The target is an Rrf2 family transcriptional regulator from Pediococcus ethanolidurans.

Target sequence: MKLRLNTRFADAIHTLSLIYVRSDQNINSTQIAGSVNTNPVVIRRLIADLKKANLVATSQGKAKIELVKTPNKITLLEIYEAVDNGHLLNVDTNTNLNCIIGGNIQSVLSDYYKELESNVKQQLAKKTLADMIDKILTNARTKEKNKNEQ

Starting minibinder sequence: GPKKTFDDLTPEQKAEYDKPYSDFLGYAAQVRAIREGFAENLTEEQKAEILKDWENRKAEFEAFKEAIFSAN

Backbone model:
Amino acid sequence: MKLRLNTRFADAIHTLSLIYVRSDQNINSTQIAGSVNTNPVVIRRLIADLKKANLVATSQGKAKIELVKTPNKITLLEIYEAVDNGHLLNVDTNTNLNCIIGGNIQSVLSDYYKELESNVKQQLAKKTLADMIDKILTNARTKEKNKNEQ
Amino acid sequence: GPKKTFDDLTPEQKAEYDKPYSDFLGYAAQVRAIREGFAENLTEEQKAEILKDWENRKAEFEAFKEAIFSAN
């Protein structure tokens, strides 16, 4: 069975990080899309979800997008729940219910998958956007220092 | 002549401007995080080095801006 992959969580962290770093700039969805290397429509939909979750806001009448609170107060769980509408693991709901295995496997796996997702959410709640931005900017600084020392 | 704004730059100048400006904003954001107390993944040595270098990085970016906005 193949795990379902999507990049919305990563793209949300990327988007929020850019909004923070470029807070003195009137950054728009086209500029964010250029950095993420994706279509601006995808970024606009992502921003709409982040606004609905109260993680970003826009000034009246304008293009400026701002974080609602400082990065250390935004958990990765809040970001995950804002933009991820799917489950990591999906139960096959079309099994033969007249079979001893097919009639019982759906609920057994559903219970187990709920436990796994709860554990993932607990780990996401321990990390913040600030933790991610800090590591990203530290990595960038290390790369520049190594390049200049050549 | 009057100083030009970013919108007055040619496409080539906008491309040349983008990386230095993005780097500067990243350094400023790290300084801001240190000063506001939420750079928890940095050691005290790293914080001190970043703060010590900040004045030089500001001066370097101002010099870069002067060069690019005075061209043409």

All structures and effects on binding described here come from computation, not measurement.

## Round 1: Y21S + E49Q

The starting design is the first reference. It cannot be placed reliably on the target, so Tyr21 in its first helix and Glu49 in its second have no known partners. Carrying Y21S + E49Q, the binder is predicted to attach with about equal firmness. Neither new residue makes a lasting contact, and the reference stays.

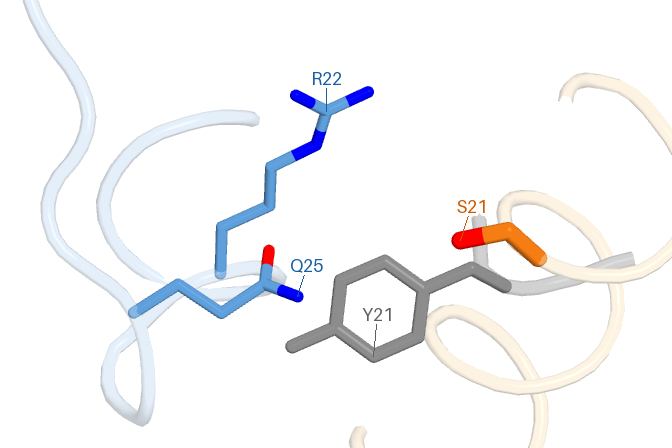
Y21S near target Arg22 and Gln25, with the old side chain in gray, the new one in orange and target residues in blue. Each close-up shows one of several predicted models, with close polar atoms joined by dashes; the description keeps to bonds found in a majority of the models.

## Round 2: I50A

I50A trims a hydrophobic side chain in the binder's second helix that has no assigned partner. With it, the binder appears in the model to bind less tightly. Its position remains uncertain, so contacts cannot explain the drop, and Ile50 is kept.

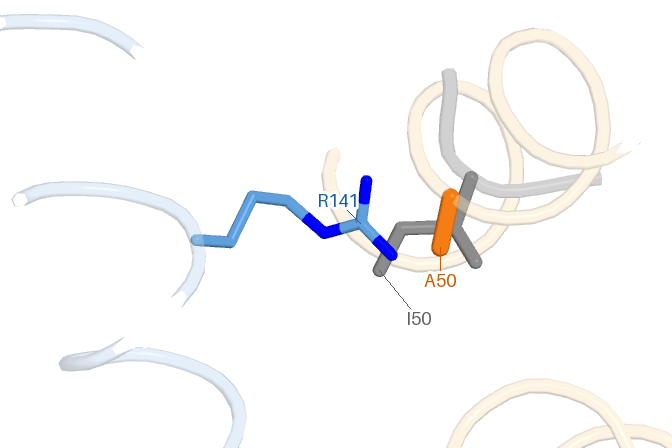
I50A near target Arg141.

## Round 3: D18E + Y27E + A33Y

All three sites lie in the binder's first helix, with no established contacts. When D18E + Y27E + A33Y is introduced, the predicted complex is weaker. There is still no dependable binding mode, and no single mutation can be blamed. None is retained.

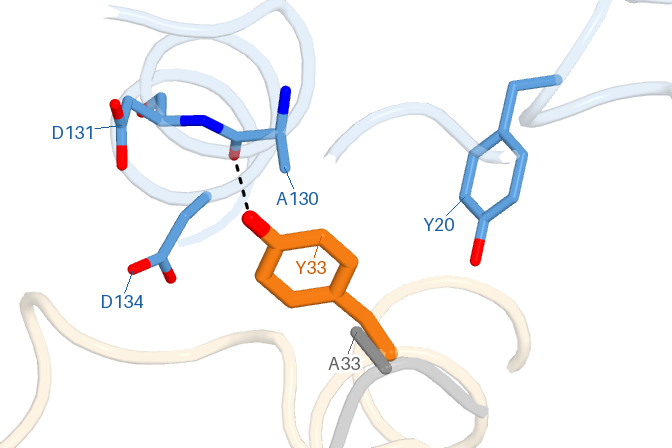
A33Y near target Tyr20, Ala130, Asp131 and Asp134.

## Round 4: R32Q

The binder is altered by R32Q, which removes a positive charge of unknown role from the first helix. Its predicted grip is thereby loosened. The variant's placement is too uncertain to show why, and Arg32 stays.

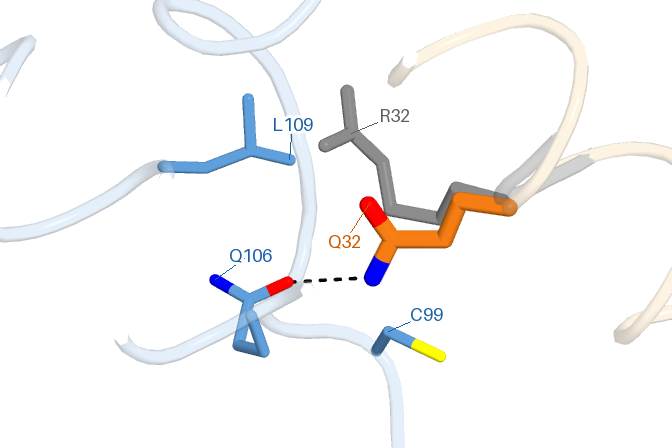
R32Q near target Cys99, Gln106 and Leu109, with the old binder laid onto the new pose.

## Round 5: A33F

A33F puts an aromatic ring in place of a first-helix methyl group with no known partner. One would expect this variant to bind more tightly than the reference. The binder now takes a defined position, with Phe33 against target Tyr20, Ala130, Ile133 and Asp134. The ring probably anchors it by covering a largely nonpolar patch that alanine is too small to fill. This becomes the reference.

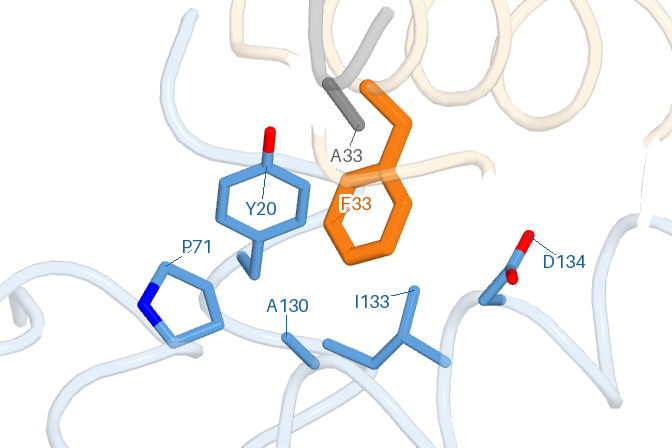
A33F among target Tyr20, Pro71, Ala130, Ile133 and Asp134.

## Round 6: N41G + R57F

Asn41, in the binder's loop between the helices, hydrogen-bonds to target Asp134 through both backbone and side chain, and rests against Thr138. Binder Arg57, in the second helix, forms a salt bridge with target Glu144 but lies near the like-charged Arg141. N41G + R57F sends predicted binding sharply down. The binder loses its defined position. Glycine may loosen the loop as well as removing a hydrogen bond, but the lost salt bridge could matter too. Both mutations are dropped.

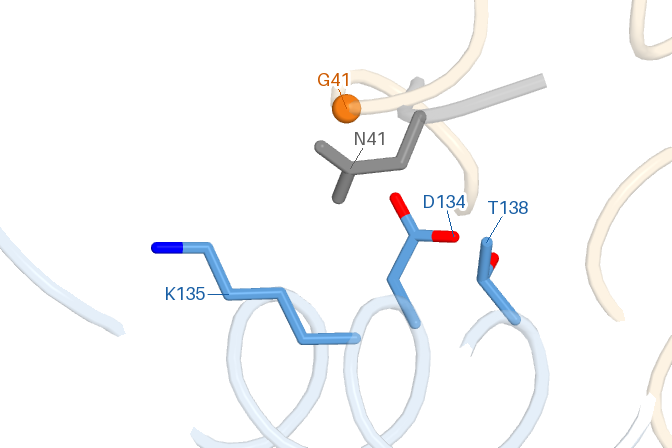
N41G near target Asp134, Lys135 and Thr138.

## Round 7: Q30L + N41G

Binder Gln30, in the first helix, lies against target Leu137, while binder Asn41 holds target Asp134. Carrying Q30L + N41G, the binder is predicted to attach far less firmly and is set aside. No reliable placement emerges. Leucine looks a reasonable partner for Leu137, so suspicion falls on N41G, shared with the previous round, though it is not tested alone.

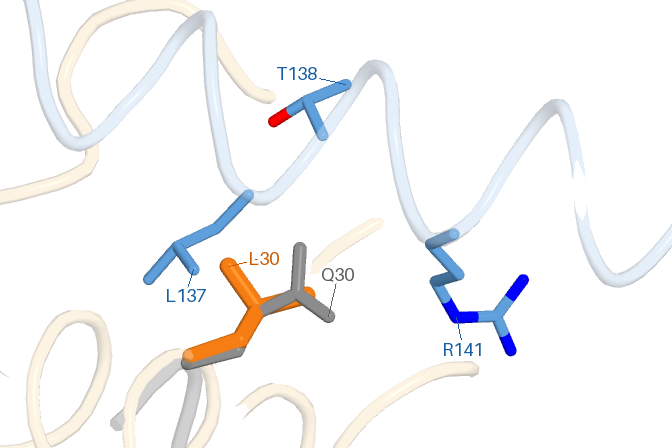
Q30L near target Leu137, Thr138 and Arg141.

## Round 8: P20A + Q30E + F38Y

In the binder's first helix, Pro20 has no lasting contact and Gln30 meets target Leu137. Loop residue Phe38 touches target Asn72 and Ala130. With P20A + Q30E + F38Y, the binder appears in the model to bind far less tightly, and its position becomes uncertain. A charge beside Leu137 or a hydroxyl on the loop's ring could be costly to bury, but the effects cannot be separated. The reference is unchanged.

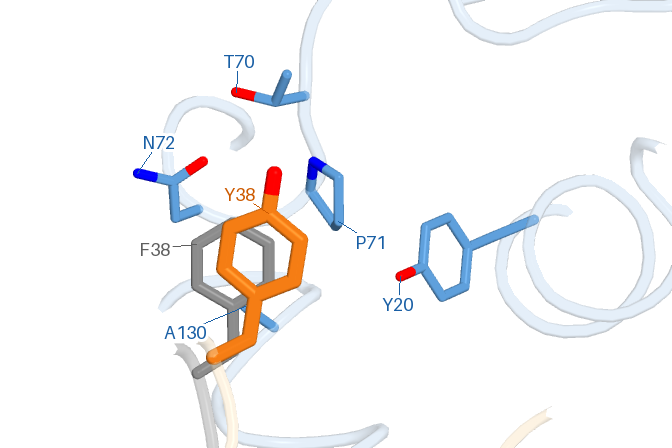
F38Y near target Tyr20, Thr70, Pro71, Asn72 and Ala130.

## Round 9: F33Y + A39N + I50W

Binder Phe33 occupies the patch around target Tyr20 and Ile133, Ala39 in the loop grazes target Asp134, and Ile50 leans on target Arg141. When F33Y + A39N + I50W is introduced, the predicted complex is much weaker. The variant has no settled placement and is discarded. Each replacement is bigger than the original, so crowding is plausible, though its source is unclear.

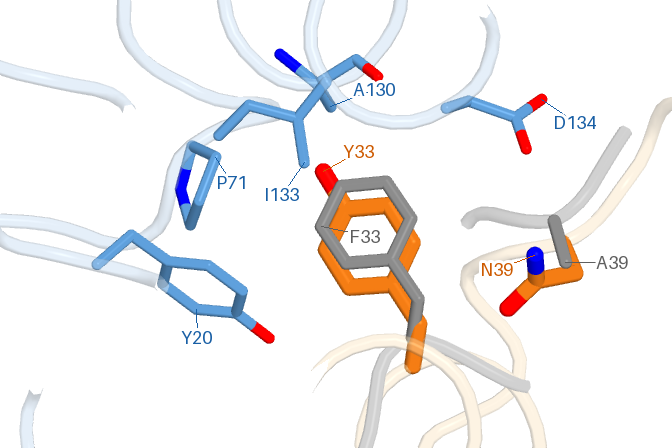
F33Y and A39N near target Tyr20, Ala130, Ile133 and Asp134, with the variant laid onto the earlier design's pose.

## Round 10: F38W + E62D

The binder is altered by F38W + E62D. Its Phe38 touches target Asn72 and Ala130, while Glu62 in the second helix has no regular partner. The predicted grip is greatly tightened. Trp38 lies across target Thr70, Pro71 and Asn72, and Asp62 remains unengaged. The broader ring is the likelier cause, since proline offers a good stacking surface for aromatics, but the mutations are not tested separately. Both enter the reference.

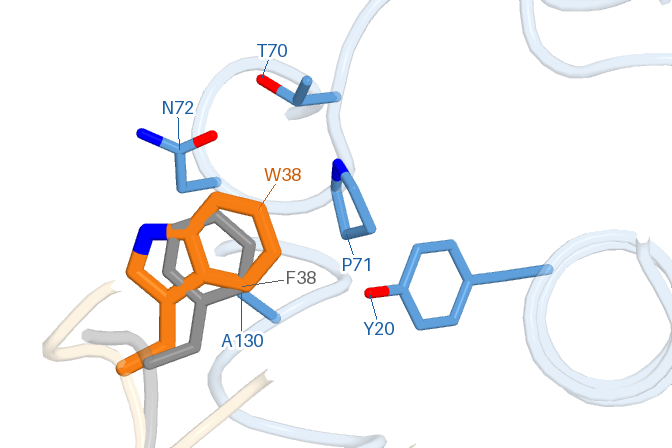
F38W near target Tyr20, Thr70, Pro71, Asn72 and Ala130.

## Round 11: L25V + L42K

Binder Leu25, in the first helix, rests on target Arg22, and Leu42 in the loop rests on target Thr138. One would expect the L25V + L42K variant to bind much more weakly than the reference.

Val25 meets target Val21 instead, and Lys42 gains a salt bridge to target Asp134 and a hydrogen bond to Thr138. Binder Gln30 also bonds to those two residues, and Tyr27 reaches target Arg141. However, binder Glu40 and Asn41 lose their backbone hydrogen bonds to Asp134. The new polar contacts seem a poor trade for the original seating of the loop, and the variant is not kept.

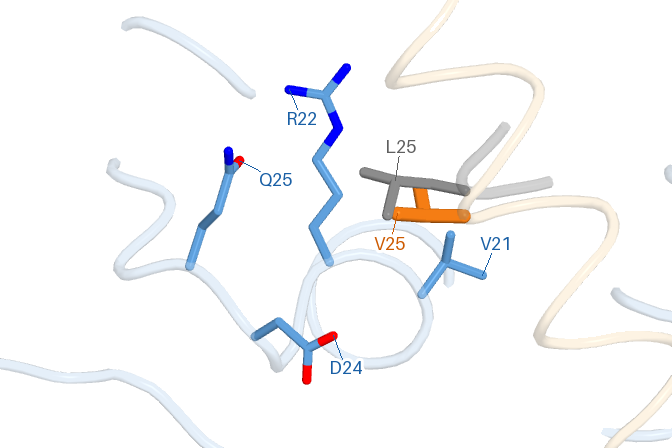
L25V near target Val21, Arg22, Asp24 and Gln25.

## Round 12: W38N

W38N puts a small amide in place of the binder ring that covers target Thr70, Pro71 and Asn72. Predicted binding falls far below the reference, and the binder can no longer be placed reliably. This single mutation suggests that the site needs a broad ring surface, which asparagine cannot supply. Trp38 stays.

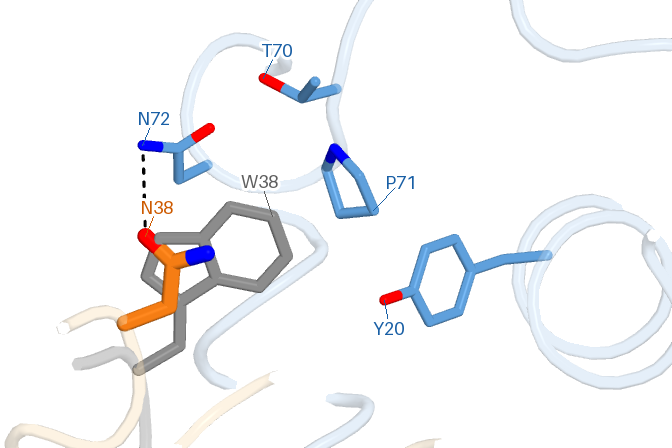
W38N near target Tyr20, Thr70, Pro71 and Asn72.

## Round 13: F33H

F33H changes the binder ring that sits against target Tyr20, Ala130, Ile133 and Asp134. Carrying it, the binder is predicted to attach far less firmly.

His33 keeps the same neighbors and adds hydrogen bonds to Tyr20 and the backbone of Ala130. Binder Arg32 and Tyr21 also gain hydrogen bonds, while Glu49 loses its salt bridge to target Arg141. The patch apparently rewards nonpolar burial more than hydrogen bonding, and a smaller, polar ring may not repay the cost of shedding its water. Phe33 is retained.

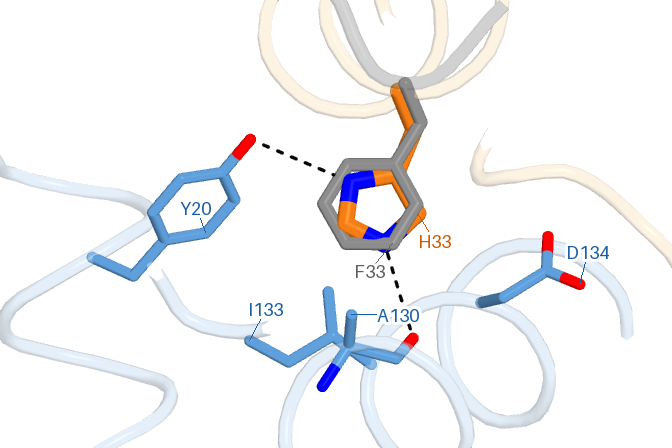
F33H among target Tyr20, Ala130, Ile133 and Asp134.

## Round 14: A29L + R32Q + E49R

In the binder, Ala29 touches target Val21, Arg32 brushes target Tyr20 and Ser23, and Glu49 forms salt bridges with target Arg141 and Lys145. With A29L + R32Q + E49R, the binder appears in the model to bind far less tightly, and its placement dissolves. Arg49 would face positive charges, Leu29 may be too bulky, and R32Q was already unfavorable alone in the starting design. Any could contribute, and none is kept.

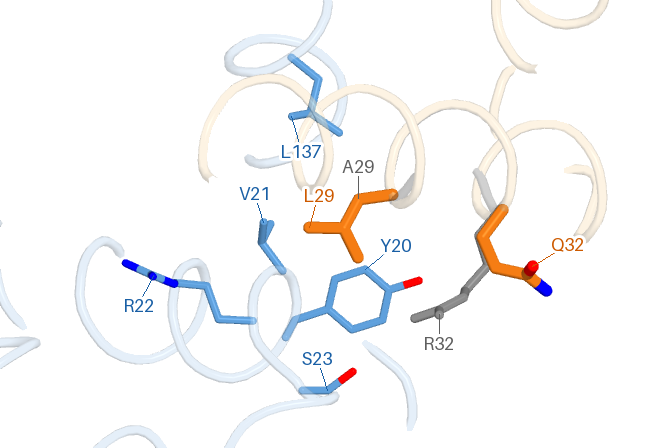
A29L and R32Q near target Tyr20, Val21, Ser23 and Leu137, with the variant laid onto the earlier design's pose.

## Round 15: F33Y + W38L + E49Q

Binder Phe33 covers the patch at target Tyr20, Trp38 lies on target Pro71, and Glu49 pairs with target Arg141 and Lys145. When F33Y + W38L + E49Q is introduced, the predicted complex is much weaker, with no clear binding mode. Altering both rings while neutralizing the acid probably removes too much support, though the shares are unknown. The reference stands.

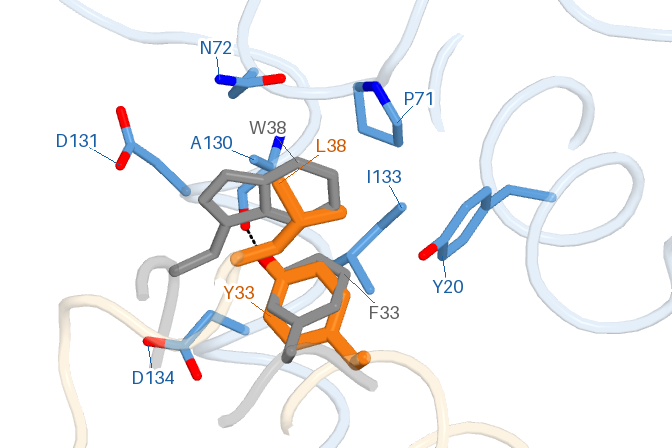
F33Y and W38L near target Tyr20, Pro71, Asn72, Ile133 and Asp134.

## Round 16: Y21E + G26M + E40K

The binder is altered by Y21E + G26M + E40K. Its Tyr21 lies against target Gln25, and Gly26 in the same helix only just reaches target Val21 and Leu137. Loop residue Glu40 bonds through its backbone to target Asp134 but sits near the like-charged Asp131. The predicted grip is tightened.

Glu21 forms a salt bridge with target Arg22, and Met26 fills in against Val21 and Leu137. Lys40 keeps the backbone bond without the repulsion, and binder Ala29 and Phe33 now reach Leu137. Better charge matching and fuller hydrophobic contact may both help. All three mutations join the reference.

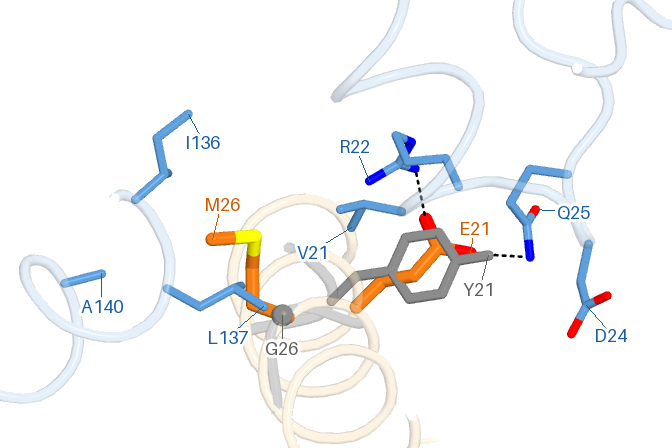
G26M and Y21E near target Val21, Arg22, Gln25 and Leu137.

## Round 17: A29V + Q30S + E49R

Binder Ala29 and Gln30 both touch target Leu137, and Glu49 pairs with target Arg141 and Lys145. One would expect the A29V + Q30S + E49R variant to bind more weakly than the reference.

Val29 contacts target Val21 and Leu137, and Ser30 hydrogen-bonds to Arg141, but Arg49 finds no partner. Binder Met26 loses Val21 and Leu137, and Phe33 loses Leu137. Gains elsewhere, including a salt bridge from binder Lys19 to target Glu144, apparently do not offset the disturbed packing and lost Glu49 pairings. The variant is dropped.

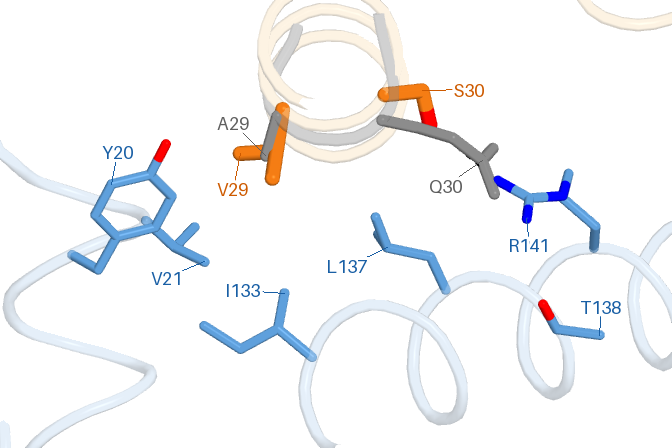
A29V and Q30S near target Val21, Leu137, Thr138 and Arg141.

## Round 18: D18E + S22M + E55P

Binder Ser22, in the first helix, makes only glancing contact with target Arg22, while Asp18 and second-helix Glu55 have no lasting partners. D18E + S22M + E55P sends predicted binding up relative to the reference. Met22 settles against Arg22, probably along the nonpolar part of its side chain, and Glu18 and Pro55 remain unengaged. Methionine is the most visible explanation, although indirect effects of the others cannot be excluded. All three are kept.

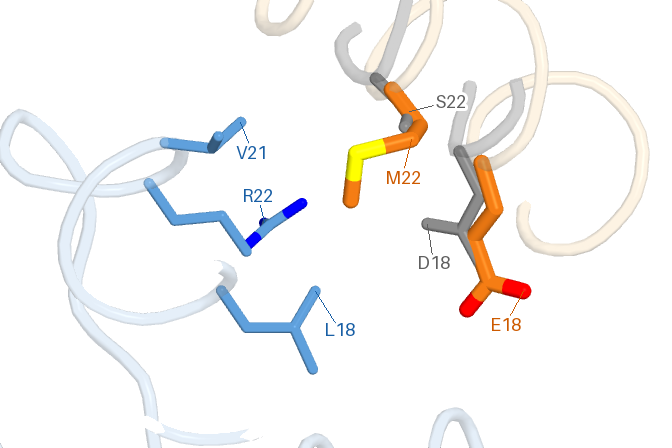
S22M and D18E near target Leu18, Val21 and Arg22.

## The resulting design

The best design overall is the one from round 18, carrying D18E + Y21E + S22M + G26M + A33F + F38W + E40K + E55P + E62D. Its modelled interface is well defined, and it is predicted to bind far better than the start.

Final sequence: GPKKTFDDLTPEQKAEYEKPEMDFLMYAAQVRFIREGWAKNLTEEQKAEILKDWPNRKAEFDAFKEAIFSAN

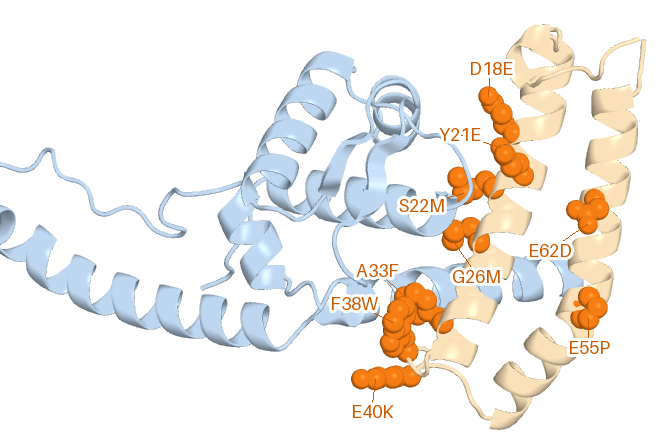
The whole final complex, with the target in pale blue, the binder in pale orange and side chains that differ from the start as orange spheres.

## What the target wants

The predictions favor two aromatic anchors on the binder: phenylalanine at 33, against target Tyr20, Pro71, Ala130, Ile133, Asp134 and Leu137, and tryptophan at 38, over target Thr70, Pro71 and Asn72. These have the firmest evidence, since both sites are tested by single mutations.

Support for the rest comes mostly from combined mutations. Binder Met26, Ala29 and Gln30 cover target Leu137, with Met26 also reaching Val21, while Met22 and Leu25 flank target Arg22. The favored loop holds target Asp134 through the Lys40 backbone and Asn41. Acids at binder positions 21 and 49 complement target Arg22 and the Arg141–Lys145 pair, respectively. Binder Ile50 rests on Arg141, and Arg32 hydrogen-bonds to target Tyr20.

The predictions argue against histidine at binder position 33 and asparagine at 38. More tentatively, they disfavor tyrosine at 33, glycine at 41, arginine at 49 and an acid at 40, near target Asp131. Extra hydrogen bonds appear not to pay when they come at the expense of nonpolar packing or the loop's backbone hold on Asp134.